Client: A tyrosine sits among the valines and other nonpolar side chains on a helical face of my target, an acetyltransferase from Lactobacillales. How does my 85-residue minibinder meet it?

The target sequence is: MNNQITLAYLDYDDLDALQVVSVVSFYESFIDGADPLDMQGYLQTQLTTEILAVELAQSTSKFIGIKDHQILIGYMKVNDEKDAIEIQRLYLLKDYQNKGLGQRLLDEANRYAKTNKNVIYV

The starting binder is: MKKLKFDYDSSEEELEDFRKFLKGNGPTDKDDVLEILKLLVDLLLNGPNPNWDDDDEHAIERVKEYFELFEIAAEKWEDFIKKLR

Folding the sequences together gives this model.
């Protein structure tokens, strides 16, 4: 499983893959019985193409992606604030959870914070 | 996957054919799977149809069908990735 797992900072060319992973991971996070209209409402207010495109273009937002065989299977959104880093979203596809991959993303955020900031909060 | 067009105006028969396609062999290429997932995301983002403002039971059921199809496509996406290993 981990032979081809790589990390990469995402850019605008990753927009479609980023959105798909976000929506799949969001959907997979629900326990049975979630109201489809509530889920649609969340997508329409938080994960639109326009919102994600703006976030990818912002210099204060970094998207650290994790890929299996060059296919995006998760990511972490890092907000770069004055003296701190905020971790806003951490999504992993269900089959990749509980395998230490979330920790690999967090380790990269720590490396980023040491280079640019001294404090991380979630 | 050029003949697989899917939108709000699709008939119930067309939806069922699409569902059967996804559950069967489905797309065989990662770009096709991503295109299908992106299409379903776009339907969820841009739906409901303007007729859903009237609280149409049919429109509500269509959103449920979009999510069901999305779930099937997402499983195929993850299965495709596993085959690369």
């Amino acid at each position: 499983m981990n032979n081809q797992i790589t990390l990469a900072y995402l850019d605008y060319d990753d927009l479609d893959a980023l959105q798909v992973v976000s929506v799949v991971s969001f959907y997979e996070s629900f326990i049975d019985g979630a109201d489809p209209l509530d889920m649609q409402g969340y997508l329409q207010t938080q994960l639109t193409t326009e919102i994600l495109a703006v976030e990818l273009a912002q210099s204060t937002s970094k998207f650290i992606g994790i890929k299996d065989h060059q296919i995006l299977i998760g990511y972490m959104k890092v907000n770069d604030e004055k003296d701190a880093i905020e971790i806003q979203r951490l999504y992993l596809l269900k089959d990749y959870q509980n395998k230490g991959l979330g920790q690999r993303l967090l380790d990269e955020a720590n490396r980023y914070a040491k280079t640019n900031k001294n404090v991380i909060y979630v | 996957m050029k003949k697989l067009k899917f939108d709000y105006d699709s008939s119930e028969e067309e939806l069922e054919d699409f569902r059967k396609f996804l559950k069967g062999n489905g797309p065989t290429d990662k770009d096709d799977v991503l295109e299908i997932l992106k299409l379903l995301v776009d339907l969820l983002l841009n739906g409901p149809n303007p007729n859903w403002d009237d609280d149409d039971e049919h429109a509500i059921e269509r959103v449920k069908e979009y999510f069901e199809l999305f779930e099937i496509a997402a499983e195929k996406w993850e299965d495709f990735i596993k085959k690369l290993r």

Consultant: That is the target's Tyr27, against which the binder's third helix sets Phe67, Phe70 and Glu71. Its second helix lies along the target's Val20, Val23 and Leu43. All structures and binding effects here are computed estimates that only experiments could confirm. Each variant is compared with the parent, the best design so far.

Client: What does W52T+V63P+I81L do to the binder?

Consultant: Predicted affinity is essentially unchanged. Binder position 52 has no steady contact either way. Pro63 loses the target's Pro36, while Leu81 keeps the target's Ile71 and trades Tyr96 for Ile73, one hydrophobic contact for another.

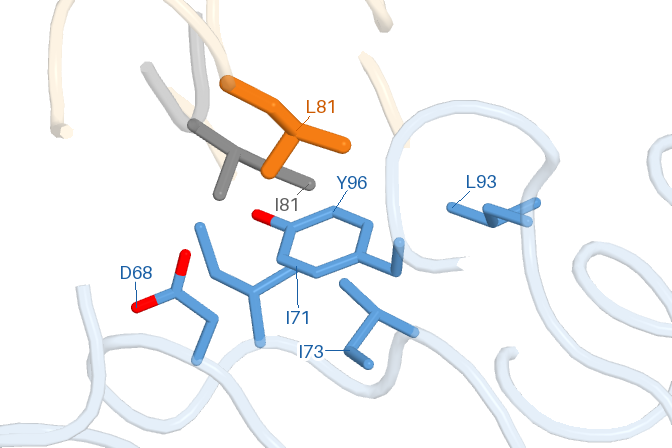
I81L near the target's Ile71, Ile73 and Tyr96, with the old side chain gray, the new one orange and target residues blue. Dashes in these pictures mark polar contacts in a single prediction; a bond that most other predictions lack is treated as absent in the text.

Client: And E71H+R85E?

Consultant: This is expected neither to help nor to hurt. His71 still packs on the target's Tyr27, without the hydrogen bond. Glu85 gives up arginine's salt bridge to the target's Asp68 and its contact with Tyr96, so these interactions seem dispensable.

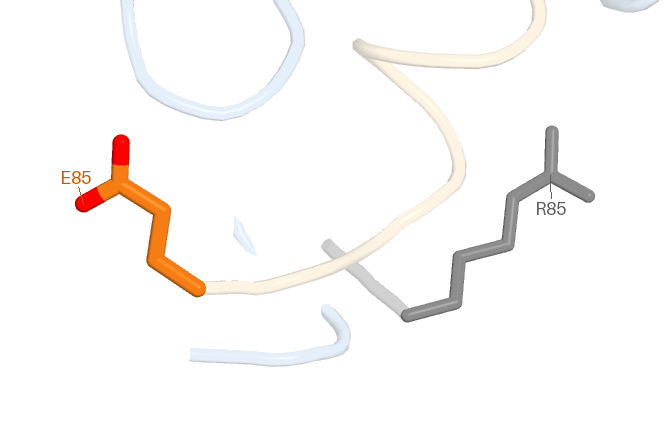
R85E, with the old binder laid onto the new pose and no target residue close enough to draw.

Client: How about F67L+F70M+A74R?

Consultant: The computed effect is neutral. Leu67 loses the target's Tyr27, Gln40 and Leu43, and Met70 only grazes Val23 and Val24. Arg74, however, reaches the target's Tyr27 and forms a salt bridge with Glu28, which may offset the loss of the rings.

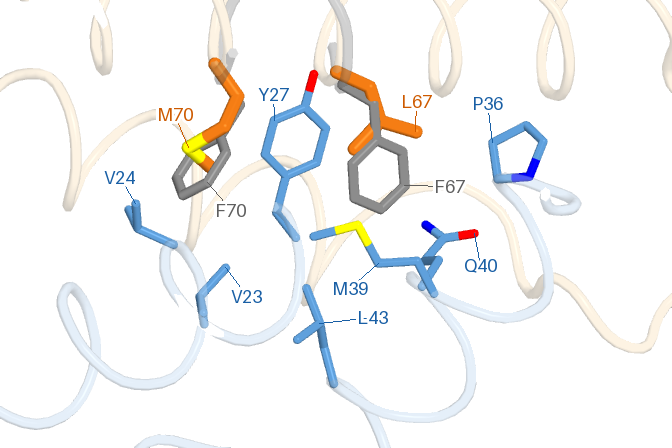
F67L and F70M beside the target's Val23, Val24, Tyr27, Pro36 and Met39.

Client: What happens with L34K+E78W+K82N?

Consultant: Predicted affinity decreases. Lys34 lacks leucine's packing on the target's Val20, and Asn82 loses the salt bridge to Asp95. Trp78 hydrogen-bonds to the target's Asp95 and packs on Tyr96, apparently too little compensation. The loss cannot be pinned on one mutation.

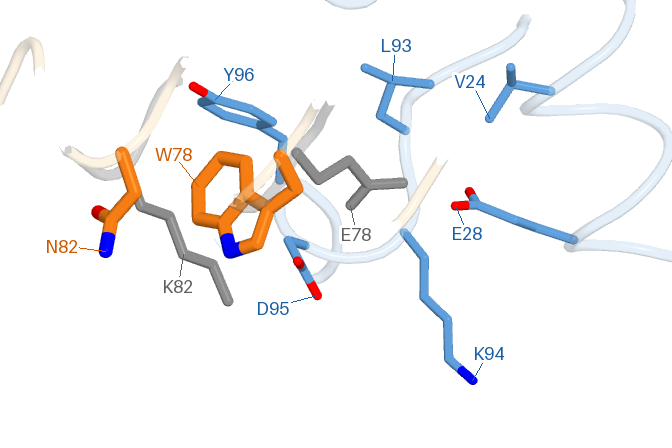
E78W and K82N near the target's Leu93, Asp95 and Tyr96.

Client: What about E71M+F80M+R85W?

Consultant: Predicted binding stays about level. Met71 replaces the hydrogen bond to the target's Tyr27 with packing on Tyr27 and Glu28. Trp85 leaves the target's Asp68 and Tyr96 for His69, and binder position 80 remains without steady contact.

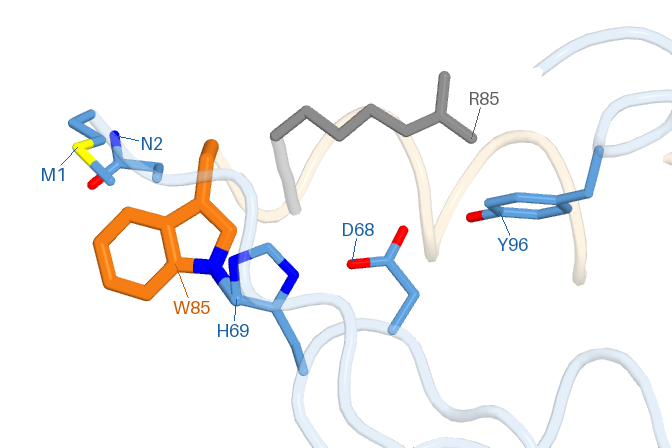
R85W near the target's Asp68, His69 and Tyr96.

Client: And F70Y+K82R+R85M?

Consultant: That is expected to hurt. Tyr70 hydrogen-bonds to the target's backbone at Val20 and Val24 but stops packing on Tyr27. Arg82 preserves the salt bridge to the target's Asp95, while Met85 trades the one to Asp68 for contact with Met1. Since the Asp68 bridge has been lost harmlessly before, I suspect the new hydroxyl on a nonpolar patch.

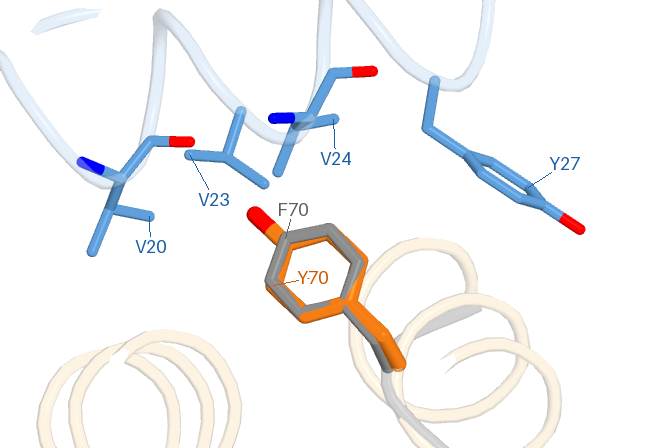
F70Y against the target's Val20, Val23, Val24 and Tyr27.

Client: How does K38H+E71Y+F80Y fare?

Consultant: It is computed to be unfavorable. His38 still touches the target's Asp16 but lacks lysine's hydrogen bonds to Gln19 and Thr49. Tyr71 swaps its hydrogen bond to the target's Tyr27 for contact with Ile31, and Tyr80 gains the target's Ile71. Losing lysine's long, charged reach is the likeliest cost.

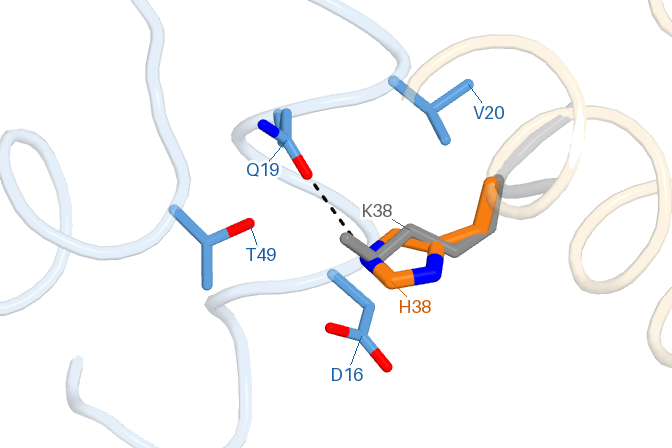
K38H near the target's Asp16, Gln19 and Thr49.

Client: What of F6L+R85H?

Consultant: Predicted affinity increases, and this variant becomes the parent. His85 hydrogen-bonds to the target's Asp68 in place of arginine's salt bridge and Tyr96 packing. Binder position 6 has no steady contact before or after. The backbone of the binder's Leu44 gains a hydrogen bond to the target's Gln44, but the contacts do not clearly explain the improvement.

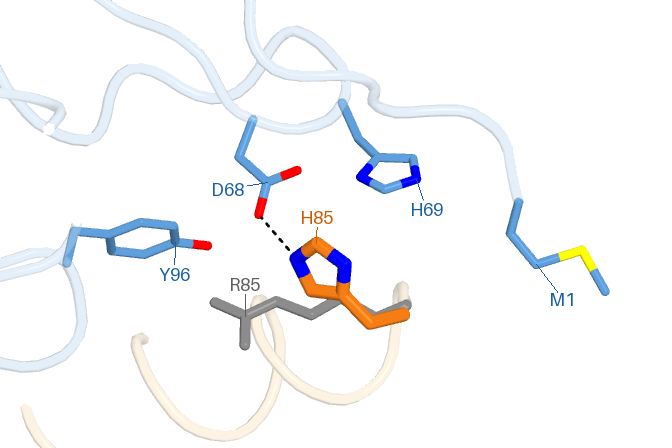
R85H near the target's Met1, Asp68, His69 and Tyr96.

Client: Suppose we add M1L+K5V+A74I?

Consultant: Little change is predicted, so the parent stays. Binder positions 1 and 5 make no steady contact. Ile74 keeps alanine's contact with the target's Val24 and extends to Tyr27, while the binder's Phe67 slips off the target's Leu43.

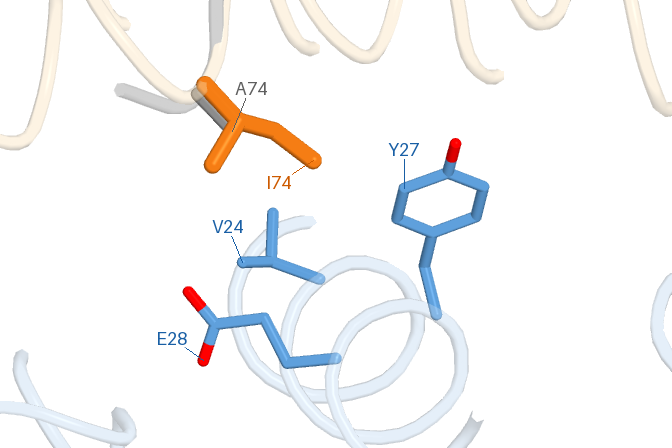
A74I beside the target's Val24, Tyr27 and Glu28.

Client: And L45F+G47V+V63L?

Consultant: The combination is expected to hurt. Phe45 adds the target's Leu47, Leu63 adds the target's Leu37, and Val47 makes a backbone hydrogen bond to Gln40. Yet the binder's Lys38 loses its hydrogen bonds to the target's Gln19 and Thr49. Extra bulk may shift the second helix out of position.

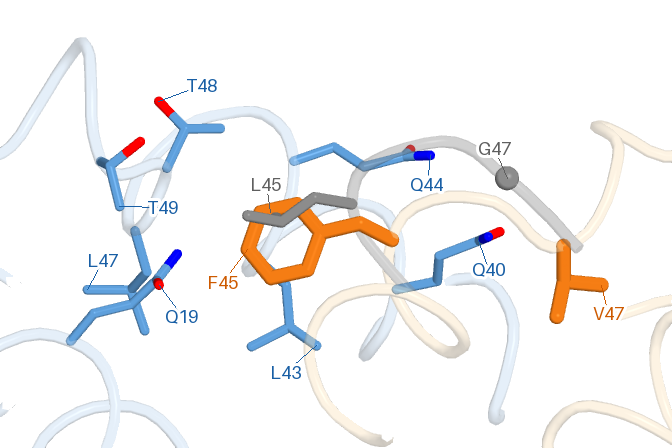
L45F and G47V near the target's Gln40, Leu43, Gln44, Leu47 and Thr48.

Client: What does V41M+L44N do?

Consultant: Predicted affinity decreases sharply. Asn44 keeps a backbone hydrogen bond to the target's Gln40 but loses the one to Gln44 and leucine's packing on Leu43. Met41 reaches the target's Val20, while the binder's Leu37 loses that contact and Lys38 loses its bonds to the target's Asp16 and Gln19. Crowding, a polar group on a hydrophobic surface, or both could be responsible.

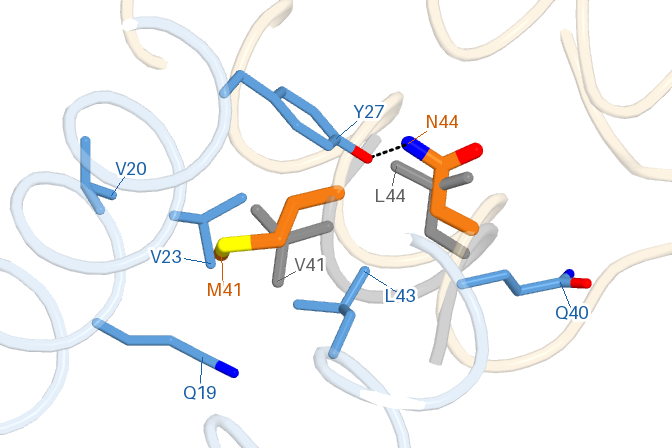
V41M and L44N near the target's Gln19, Val20, Val23, Gln40 and Leu43.

Client: How about V63L+W77F+E78K?

Consultant: It is computed to make no real difference. Leu63 again adds the target's Leu37. Phe77 keeps the target's Leu93 but trades Val20 and Val21 for Ile71. Lys78 turns repulsion from the target's Glu28 into a salt bridge, while giving up Leu93 and a hydrogen bond to the Asp95 backbone. Gains and losses may cancel.

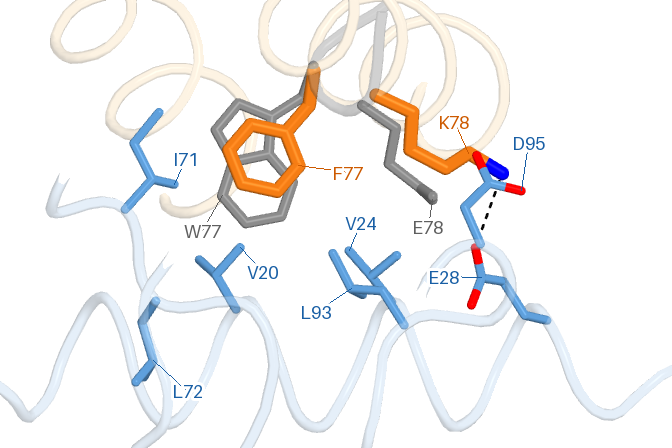
W77F and E78K near the target's Val20, Glu28, Ile71, Leu93 and Asp95.

Client: And K30P+V63L+I81R?

Consultant: This is computed to be favorable and is carried forward as the parent. Pro30 packs on the target's Ile71 as lysine did, and Leu63 adds the target's Leu37. Arg81 leaves the target's Asp68 and Ile73, keeps Ile71 and Tyr96, and gains Leu93 and a salt bridge to Asp95. Arginine's hydrocarbon stem and charged tip plausibly suit this mixed surface, though its contribution is not isolated.

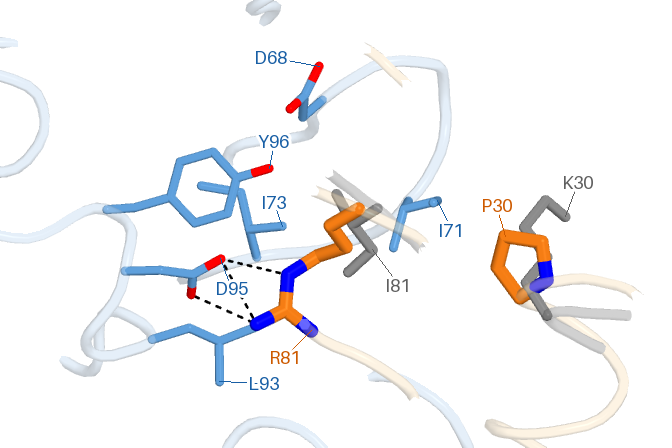
K30P and I81R near the target's Ile71, Leu93, Asp95 and Tyr96.

Client: What happens with L34E+L45T+E78H?

Consultant: It is expected to hurt badly. Glu34 loses leucine's packing on the target's Ala17 and Val20, and the smaller Thr45 packs less widely, dropping Gln44. His78 hydrogen-bonds to the target's Glu28, but the binder's Lys38 again loses Gln19 and Thr49. Removing both leucines probably loosens the second helix.

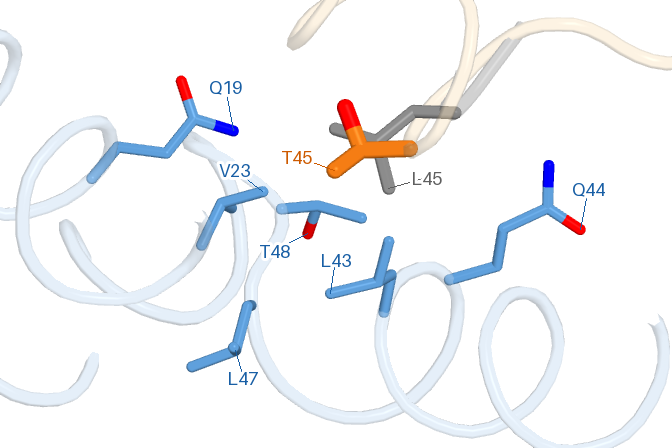
L45T near the target's Leu43, Gln44, Leu47 and Thr48.

Client: What about L37M+I60D+F70Y?

Consultant: Predicted affinity falls. The binder's Met37 keeps contact with the target's Val20. Asp60 still touches the target's Leu37 but brings a negative charge near Asp35. Tyr70 again trades packing on the target's Tyr27 for hydrogen bonding to the backbone, here at Val20. Either the repulsion or the hydroxyl could be the cost.

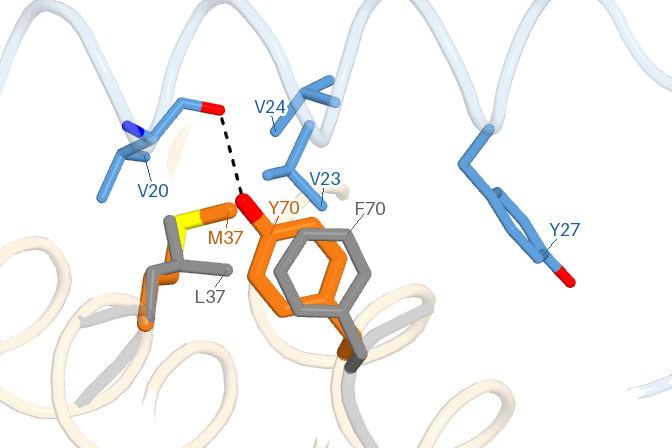
L37M and F70Y near the target's Val20, Val23, Val24 and Tyr27.

Client: And W52N+A74I?

Consultant: No appreciable change is expected. Binder position 52 still has no steady contact. As before, Ile74 gains the target's Tyr27 while the binder's Phe67 loses Leu43, so the added bulk seems only to redistribute packing.

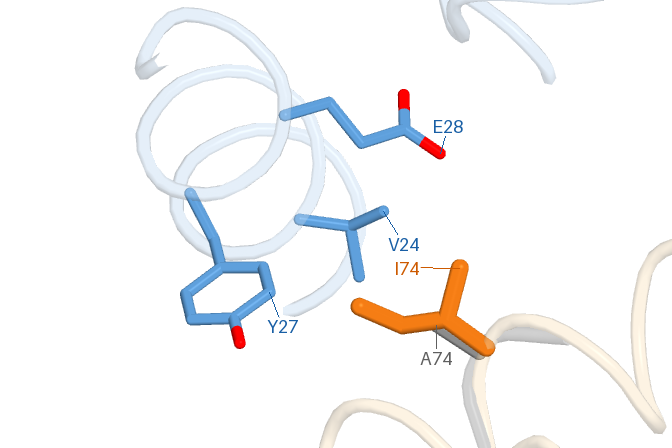
A74I near the target's Val24, Tyr27 and Glu28.

Client: Which design comes out best overall?

Consultant: The one carrying F6L+K30P+V63L+I81R+R85H. It is predicted to bind far better than the starting design, with a confidently modelled interface.

Its sequence is: MKKLKLDYDSSEEELEDFRKFLKGNGPTDPDDVLEILKLLVDLLLNGPNPNWDDDDEHAIERLKEYFELFEIAAEKWEDFRKKLH

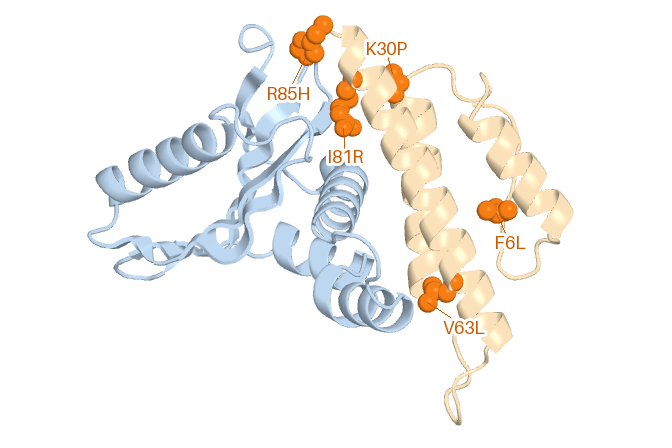
The final complex, with the target pale blue, the binder pale orange and side chains that differ from the start as orange spheres.

Client: So what does this target want from a binder?

Consultant: With the caveat that mutations always came in groups, the predictions favor a closely fitted second helix. The binder's Leu34, Leu37 and Val41 cover the target's Val20 and Val23, and its Leu44 and Leu45 cover Leu43. Between them, Lys38 reaches the target's Asp16, Gln19 and Thr49. Every variant that replaces this lysine or breaks its hydrogen bonds is predicted to bind less well.

On the third helix, they favor nonpolar side chains at binder positions 60 and 63 against the target's Leu37, and at 67 and 70 around Tyr27, where phenylalanine serves well. The binder's Trp77 and Arg81 suit the target's Ile71 and Leu93, with Arg81 also pairing with Asp95. Binder positions 71, 74 and 85 tolerate varied chemistry, with His85 in the best design.

They argue against charge at binder position 34, polar replacements at 44 and 45, extra bulk at 41 or 45, an acid at 60 and tyrosine at 70.